Side-chain swaps in a nanobody against SdhE

The starting design was a 122-residue nanobody (VHH) that had no reliably predicted position on its target, the FAD assembly factor SdhE from an unclassified gammaproteobacterium. All structures and binding changes described here were computed, not measured.

Target sequence: MEEVSETRSQTELNRLRWRSRRGMAELDVLFVPFFEEAFDALNAEMKEVYARMLDEEDPELWSWFSEQSAPNDPQYRSLVSLMLSRVRPNDS

Starting nanobody: EVQLQASGGGFVQPGGSLRLSCAASGALHPLYNLGWFRQAPGKEREFVSAIMWLLPRLHYYADSVKGRFTISRDNSKNTVYLQMNSLRAEDTATYYCAWGPGPYDPNDYNYWGQGTQVTVSS

The predicted pose of the binder on its target:
Amino acid sequence: MEEVSETRSQTELNRLRWRSRRGMAELDVLFVPFFEEAFDALNAEMKEVYARMLDEEDPELWSWFSEQSAPNDPQYRSLVSLMLSRVRPNDS
Amino acid sequence: EVQLQASGGGFVQPGGSLRLSCAASGALHPLYNLGWFRQAPGKEREFVSAIMWLLPRLHYYADSVKGRFTISRDNSKNTVYLQMNSLRAEDTATYYCAWGPGPYDPNDYNYWGQGTQVTVSS
């Protein structure tokens, strides 16, 4: 089968990079490093989920990532969990 | 569950200094703030300072304490410090550390430590 998951154009990658910087420092601490360090290793499905999530509004994203609410979309719930796992301490 | 232990209060003359500590443990959300609030007798609890856990360069001060108080976090410990310099009588209060999304509204903090008394008198 084709390698669609690995063929994002440089233009699209530049768009995602630009959109990952939200201008809200509380979100930027999470999104900017995630895109630069982890996005490339995501499978095609999760890359698309990330790209869709960048279209959500900052107050909604903050509510999800601060765990004051949960997204209805199970794919968003998975991505939020993954992104938080990279910054969450290992202890409980 | 988050546990907070505040310490460092005491008696000091006007113009003096104290350093408060707040040791935090438990399930610490990386995007939350550790905040300091104070309450004098007969007054509402008021915001003093807060520091974001994951990114300590993101910190906040009430206008009444800017330039006199400094909040910081020890990167190797789960402890936040509030250095209080040039203390005034109006700084007399019970000081509480708190944990939550914050940064300013006490209703945005989910866990509260026991208070530590700061008394500034001549």
């Amino acid at each position: 089968m084709e390698e669609v998951s690995e063929t994002r154009s440089q233009t699209e990658l530049n768009r995602l990079r630009w959109r990952s910087r939200r201008g809200m420092a509380e979100l930027d601490v999470l999104f900017v490093p995630f895109f630069e360090e982890a996005f490339d290793a995501l499978n095609a499905e999760m890359k698309e989920v990330y790209a869709r999530m960048l279209d959500e509004e900052d107050p909604e994203l903050w509510s999800w990532f601060s765990e004051q609410s949960a997204p209805n979309d199970p794919q968003y719930r998975s991505l939020v969990s993954l992104m938080l796992s990279r910054v969450r301490p290992n202890d409980s | 569950e988050v546990q907070l232990q505040a310490s460092g209060g005491g008696f000091v003359q006007p113009g003096g200094s104290l350093r408060l500590s707040c040791a935090a443990s438990g399930a610490l959300h990386p995007l939350y703030n550790l905040g300091w609030f104070r309450q004098a007798p007969g007054k509402e609890r008021e915001f003093v300072s807060a520091i974001m856990w994951l990114l300590p360069r993101l910190h906040y001060y009430a206008d009444s304490v800017k330039g006199r108080f400094t909040i910081s976090r020890d990167n190797s410990k789960n402890t936040v410090y509030l250095q209080m310099n040039s203390l005034r009588a109006e700084d007399t209060a019970t000081y509480y550390c708190a944990w939550g999304p914050g940064p300013y509204d006490p209703n945005d903090y989910n866990y509260w430590g026991q208070g530590t008394q700061v008394t500034v008198s001549s």

Residues are numbered sequentially along each chain, without an antibody numbering scheme. Every swap was made in the binder, and each variant was compared with the parent sequence, the best design at that point.

1. Checked in silico, L58V in CDR2 looked like a downgrade. Valine is shorter than leucine and branches nearer the backbone, but neither design had a trustworthy pose, so no contact could explain the loss.

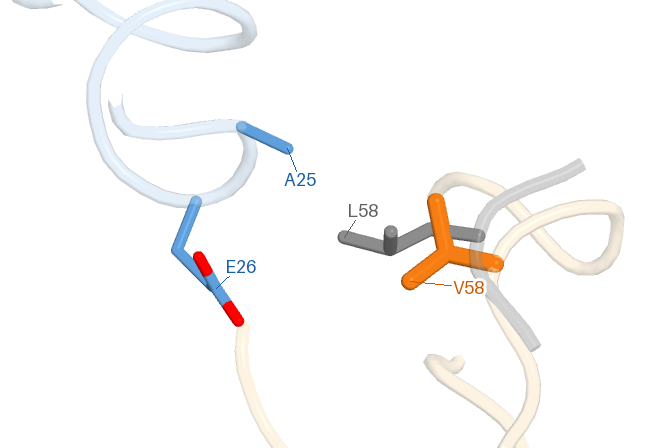
L58V with target A25 and E26, the old side chain in gray, the new one in orange and target residues in blue. Only one of the repeated predictions is pictured each time, with dashes for its possible hydrogen bonds; the text goes by what most predictions agree on, which may be fewer bonds.

2. Predicted affinity for the H29S variant went down. A small hydroxyl side chain replaced an imidazole ring in CDR1, and the binder's placement stayed too uncertain to show what the ring had contributed.

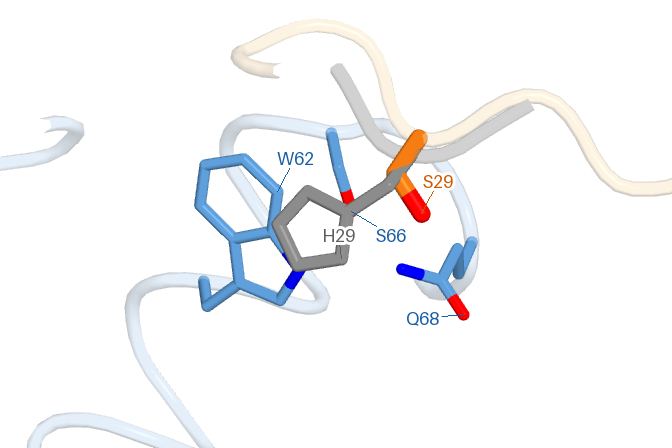
H29S with target W62, S66 and Q68, the old binder laid onto the new pose.

3. Bearing L58I, the nanobody was predicted to bind less strongly. Again the pose was unresolved. Isoleucine and valine both branch at the beta carbon, so this position may disfavor that shape.

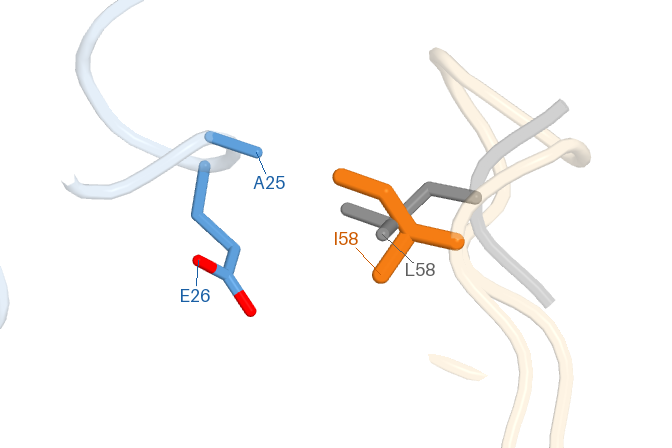
L58I with target A25 and E26.

4. The L28G variant performed worse than the parent sequence in the prediction. Glycine may have loosened CDR1, though there was no dependable interface against which to check that idea.

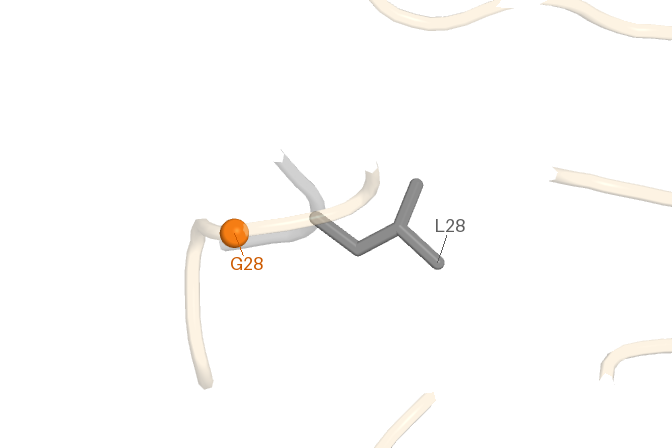
L28G, the old binder laid onto the new pose, with no target residue close enough to draw.

5. Y32F in CDR1 and L54N in CDR2, modelled together, looked like a step down. One swap removed a hydroxyl and the other made a hydrophobic side chain polar. The pose remained unsettled, and their effects could not be separated.

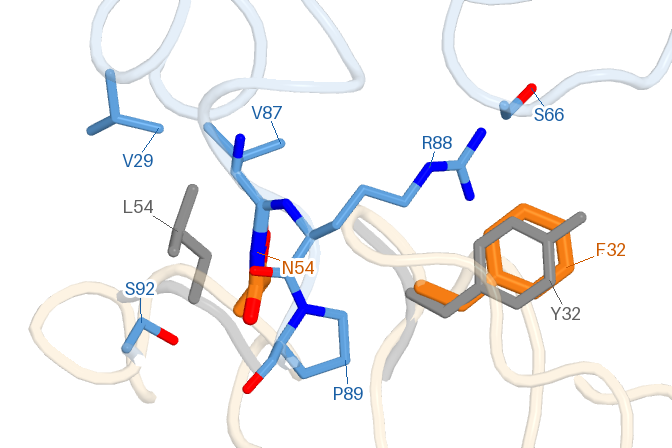
Y32F and L54N with target residues including V29, S66, V87 and R88.

6. With L31Y, predicted affinity fell. This put a larger, more polar aromatic group into CDR1, but neither design sat definitely enough to reveal a cause.

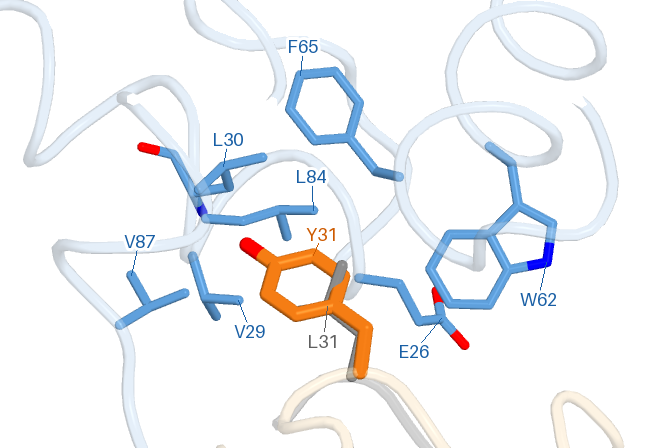
L31Y with target residues including L30, W62, F65 and L84.

7. Carrying L54P, the binder was expected to hold the target less strongly. Proline restricts the backbone and removes its amide hydrogen. With no credible pose, I could not tell whether that mattered to CDR2 or the leucine was simply missed.

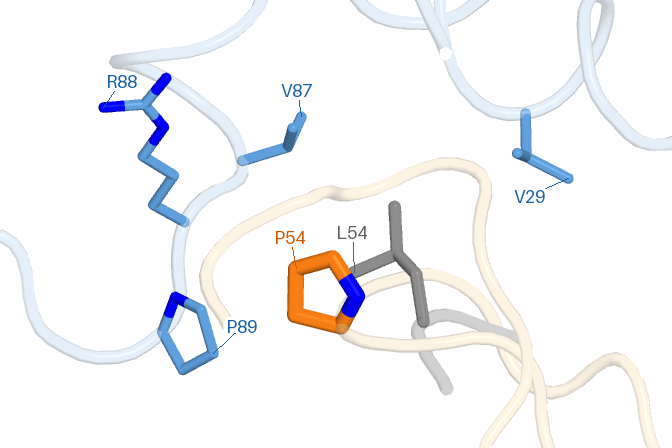
L54P with target V29, V87, R88 and P89.

8. The R57S variant was predicted to outperform the parent sequence, still the starting design, and replaced it. The binder now had an interpretable pose, yet its S57 in CDR2 made no consistent contact with the target. The benefit may have come from removing a long, charged side chain that hindered docking, but the contacts did not establish this.

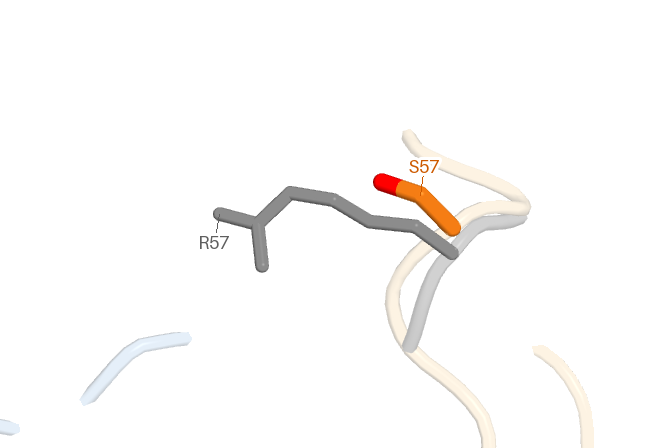
R57S, with no target residue close enough to draw.

9. Tested computationally, L58V with P101S looked like a large downgrade. In the parent sequence, binder L58 lay against target A25 and E26, and P101 in CDR3 rested on target Q68. The variant lost its defined pose. Either packing site could have suffered, and although L58V had been unfavorable alone, its share of this loss was unclear.

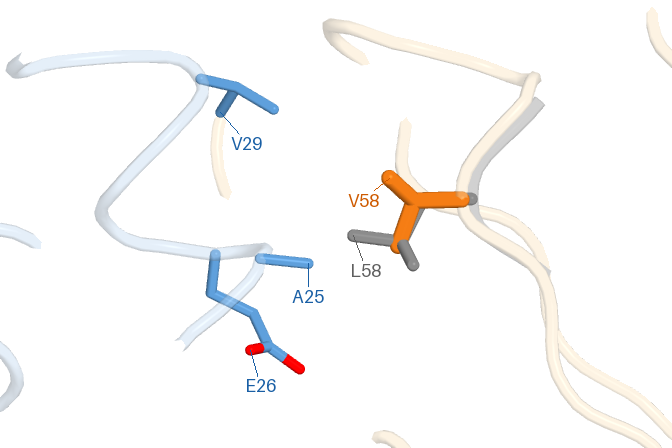
L58V with target A25, E26 and V29.

10. Predicted affinity for the L55D variant went up, and the swap was carried forward with R57S. Aspartate in CDR2 touched target V29 as leucine had, while binder P101 gained a contact with target S66. A carboxylate is no natural partner for valine, so I suspected a shift in how the loops sat.

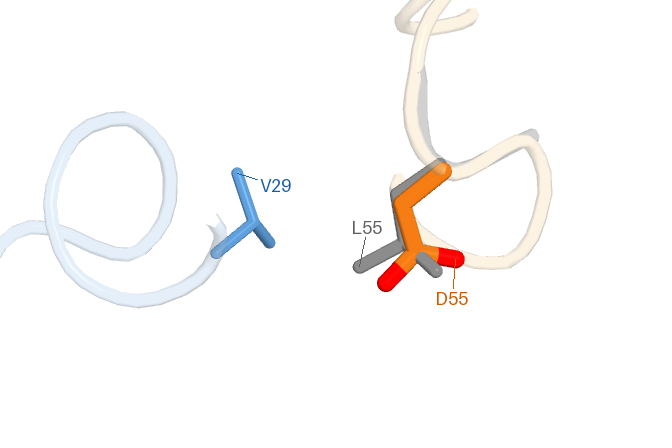
L55D with target V29.

11. With P103K in CDR3, the nanobody was predicted to bind far less strongly. The proline had only grazed target E26, and the lysine variant could not be placed reliably. A nearby acid was evidently not enough to make lysine favorable in this sequence.

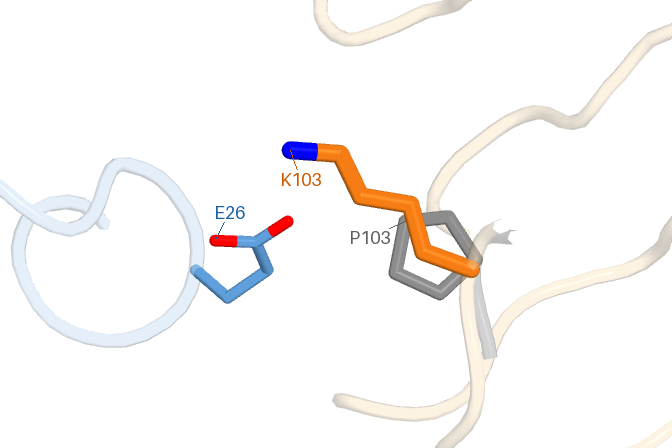
P103K with target E26, the variant laid onto the earlier design's pose.

12. L31Y, on the current parent sequence, performed far worse in the calculation. Binder L31 had nestled among target L30, W62, F65 and L84, and with tyrosine the pose became uncertain. That hydrophobic patch probably accommodates leucine better than a bulky ring with a hydroxyl, which would also fit variant 6.

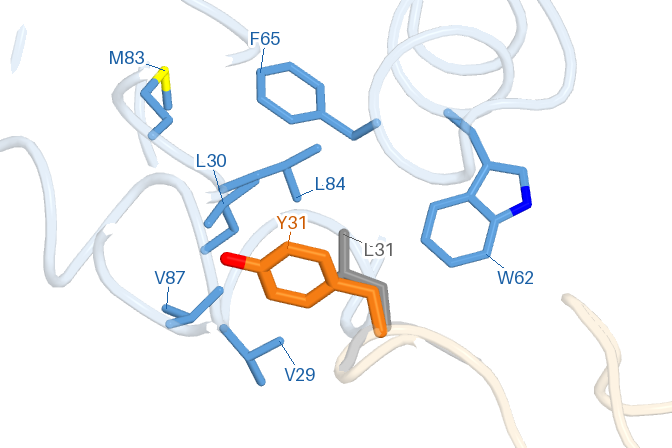
L31Y with target residues including L30, W62, F65 and L84, the variant laid onto the earlier design's pose.

13. In silico, P30L looked like a severe downgrade. Binder P30 had leaned on target V87 and R88, and no convincing pose survived the swap. Leucine is also nonpolar, so proline's compact shape or its restraint on CDR1 may have been what counted.

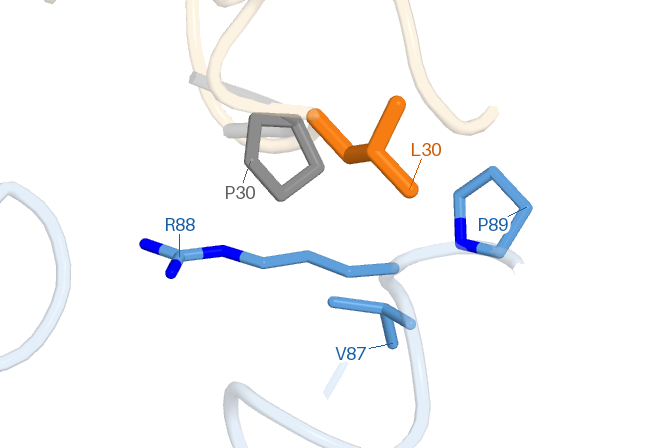
P30L with target V87, R88 and P89.

14. For D55S combined with N107D, predicted affinity rose, and both swaps entered the parent sequence. Binder S55 kept the contact with target V29, while binder P101 lost its contact with target S66. Position 107 in CDR3 had no persistent target partner before or after. In effect a negative charge moved from CDR2 to CDR3. Taking it away from a valine might have helped, but neither swap was tested alone.

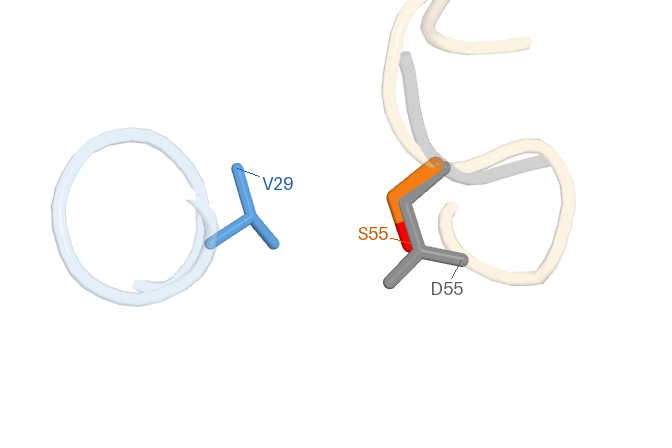
D55S with target V29.

15. Bearing L31F and M52H, the binder was modelled as binding much less strongly. Its L31 had occupied the hydrophobic patch around target W62 and F65, and M52 in CDR2 had lain against target E26 and V29. The variant had no secure placement. Rigid rings may have fitted poorly where aliphatic chains had served, though either swap could have been responsible.

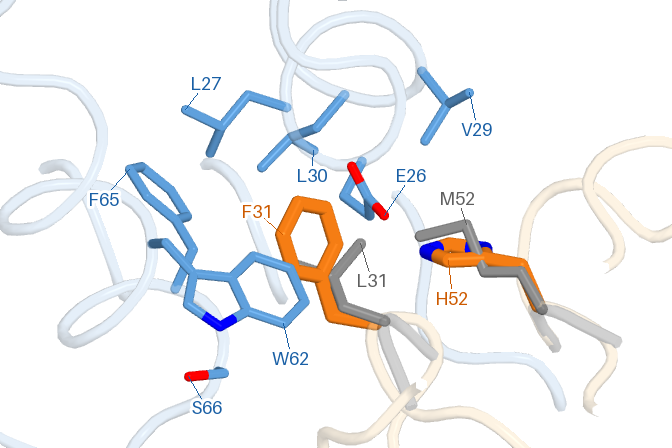
L31F and M52H with target residues including E26, V29, W62 and F65.

16. The variant with P30L and P101S fared far worse than the parent sequence in the prediction. Binder P30 had met target V87 and R88, and binder P101 had met target W62 and Q68. Without these prolines the pose was undefined. P30L alone had already caused a large loss, so this said little about P101S.

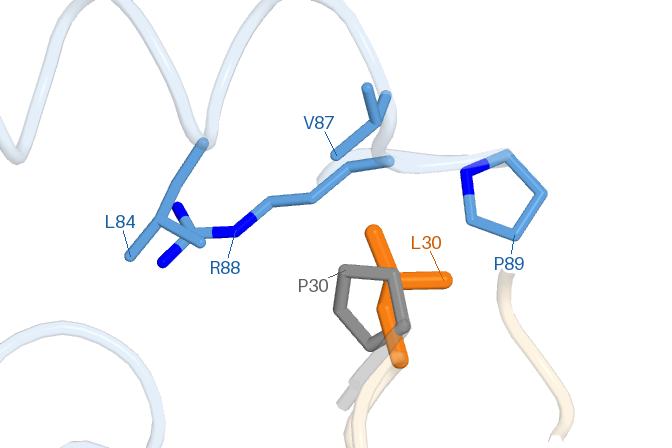
P30L with target L84, V87, R88 and P89.

17. Modelled on the current parent sequence, P103K looked like an upgrade and was kept. The proline had made no lasting target contact, whereas lysine formed a salt bridge with target E26, a plausible source of the gain. The same swap had done badly in variant 11, whose parent differed only in having D55 and N107. The relocated charge may have let lysine reach its partner, but the contacts did not show how.

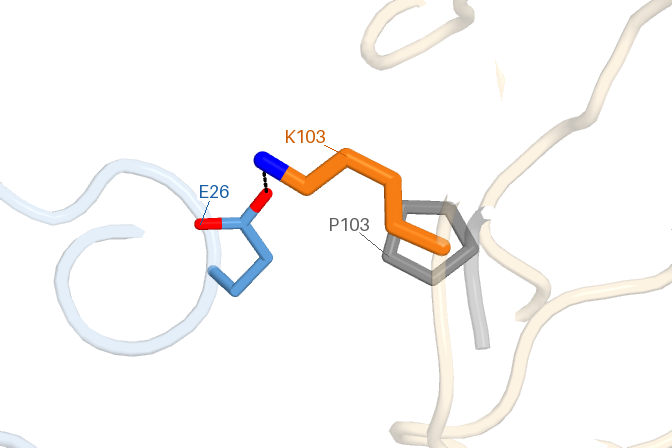
P103K with target E26.

The best design was variant 17, which differed from the start by L55S, R57S, P103K and N107D. It was predicted to bind far better than the starting nanobody, with a confidently modelled interface.

Final nanobody: EVQLQASGGGFVQPGGSLRLSCAASGALHPLYNLGWFRQAPGKEREFVSAIMWLSPSLHYYADSVKGRFTISRDNSKNTVYLQMNSLRAEDTATYYCAWGPGKYDPDDYNYWGQGTQVTVSS

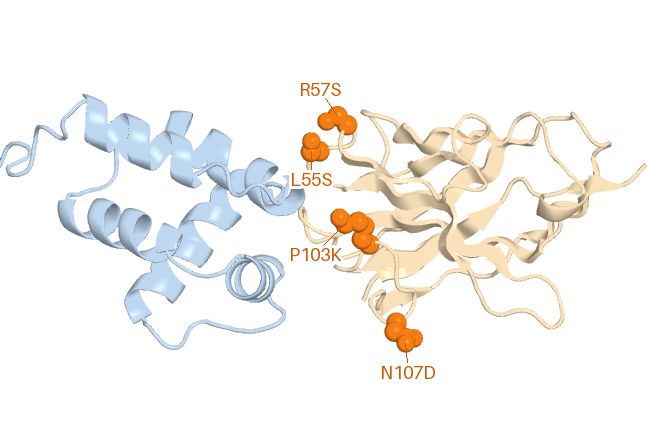
The whole final complex, with the target pale blue, the binder pale orange and side chains that differ from the start as orange spheres.

The predictions favor a binder that covers the hydrophobic surface of SdhE's helices and pairs with the polar groups beside it. In the final model, CDR1 set L31 against target W62 and F65, and P30 against target V87 and R88. Binder H29 hydrogen-bonded to target E67 and the backbone of F65, and binder Y32 to the backbone of target S66. CDR2 supplied nonpolar packing, with M52 on target E26 and V29, L54 on target V87, and L58 on target A25 and E26. In CDR3, P101 rested on target Q68. Target E26 also accepted a hydrogen bond from framework Y60 and formed the salt bridge with binder K103.

On the binder, the predictions therefore favor keeping histidine at 29, proline at 30 and leucine at 28, 31, 54 and 58. They favor serine at 57, and lysine at 103 when S55 and D107 accompany it. They disfavor tyrosine at 31, leucine at 30, proline at 54 and beta-branched side chains at 58. The case for retaining Y32, M52 and P101 rests on their modelled contacts and on paired swaps, so it is less certain.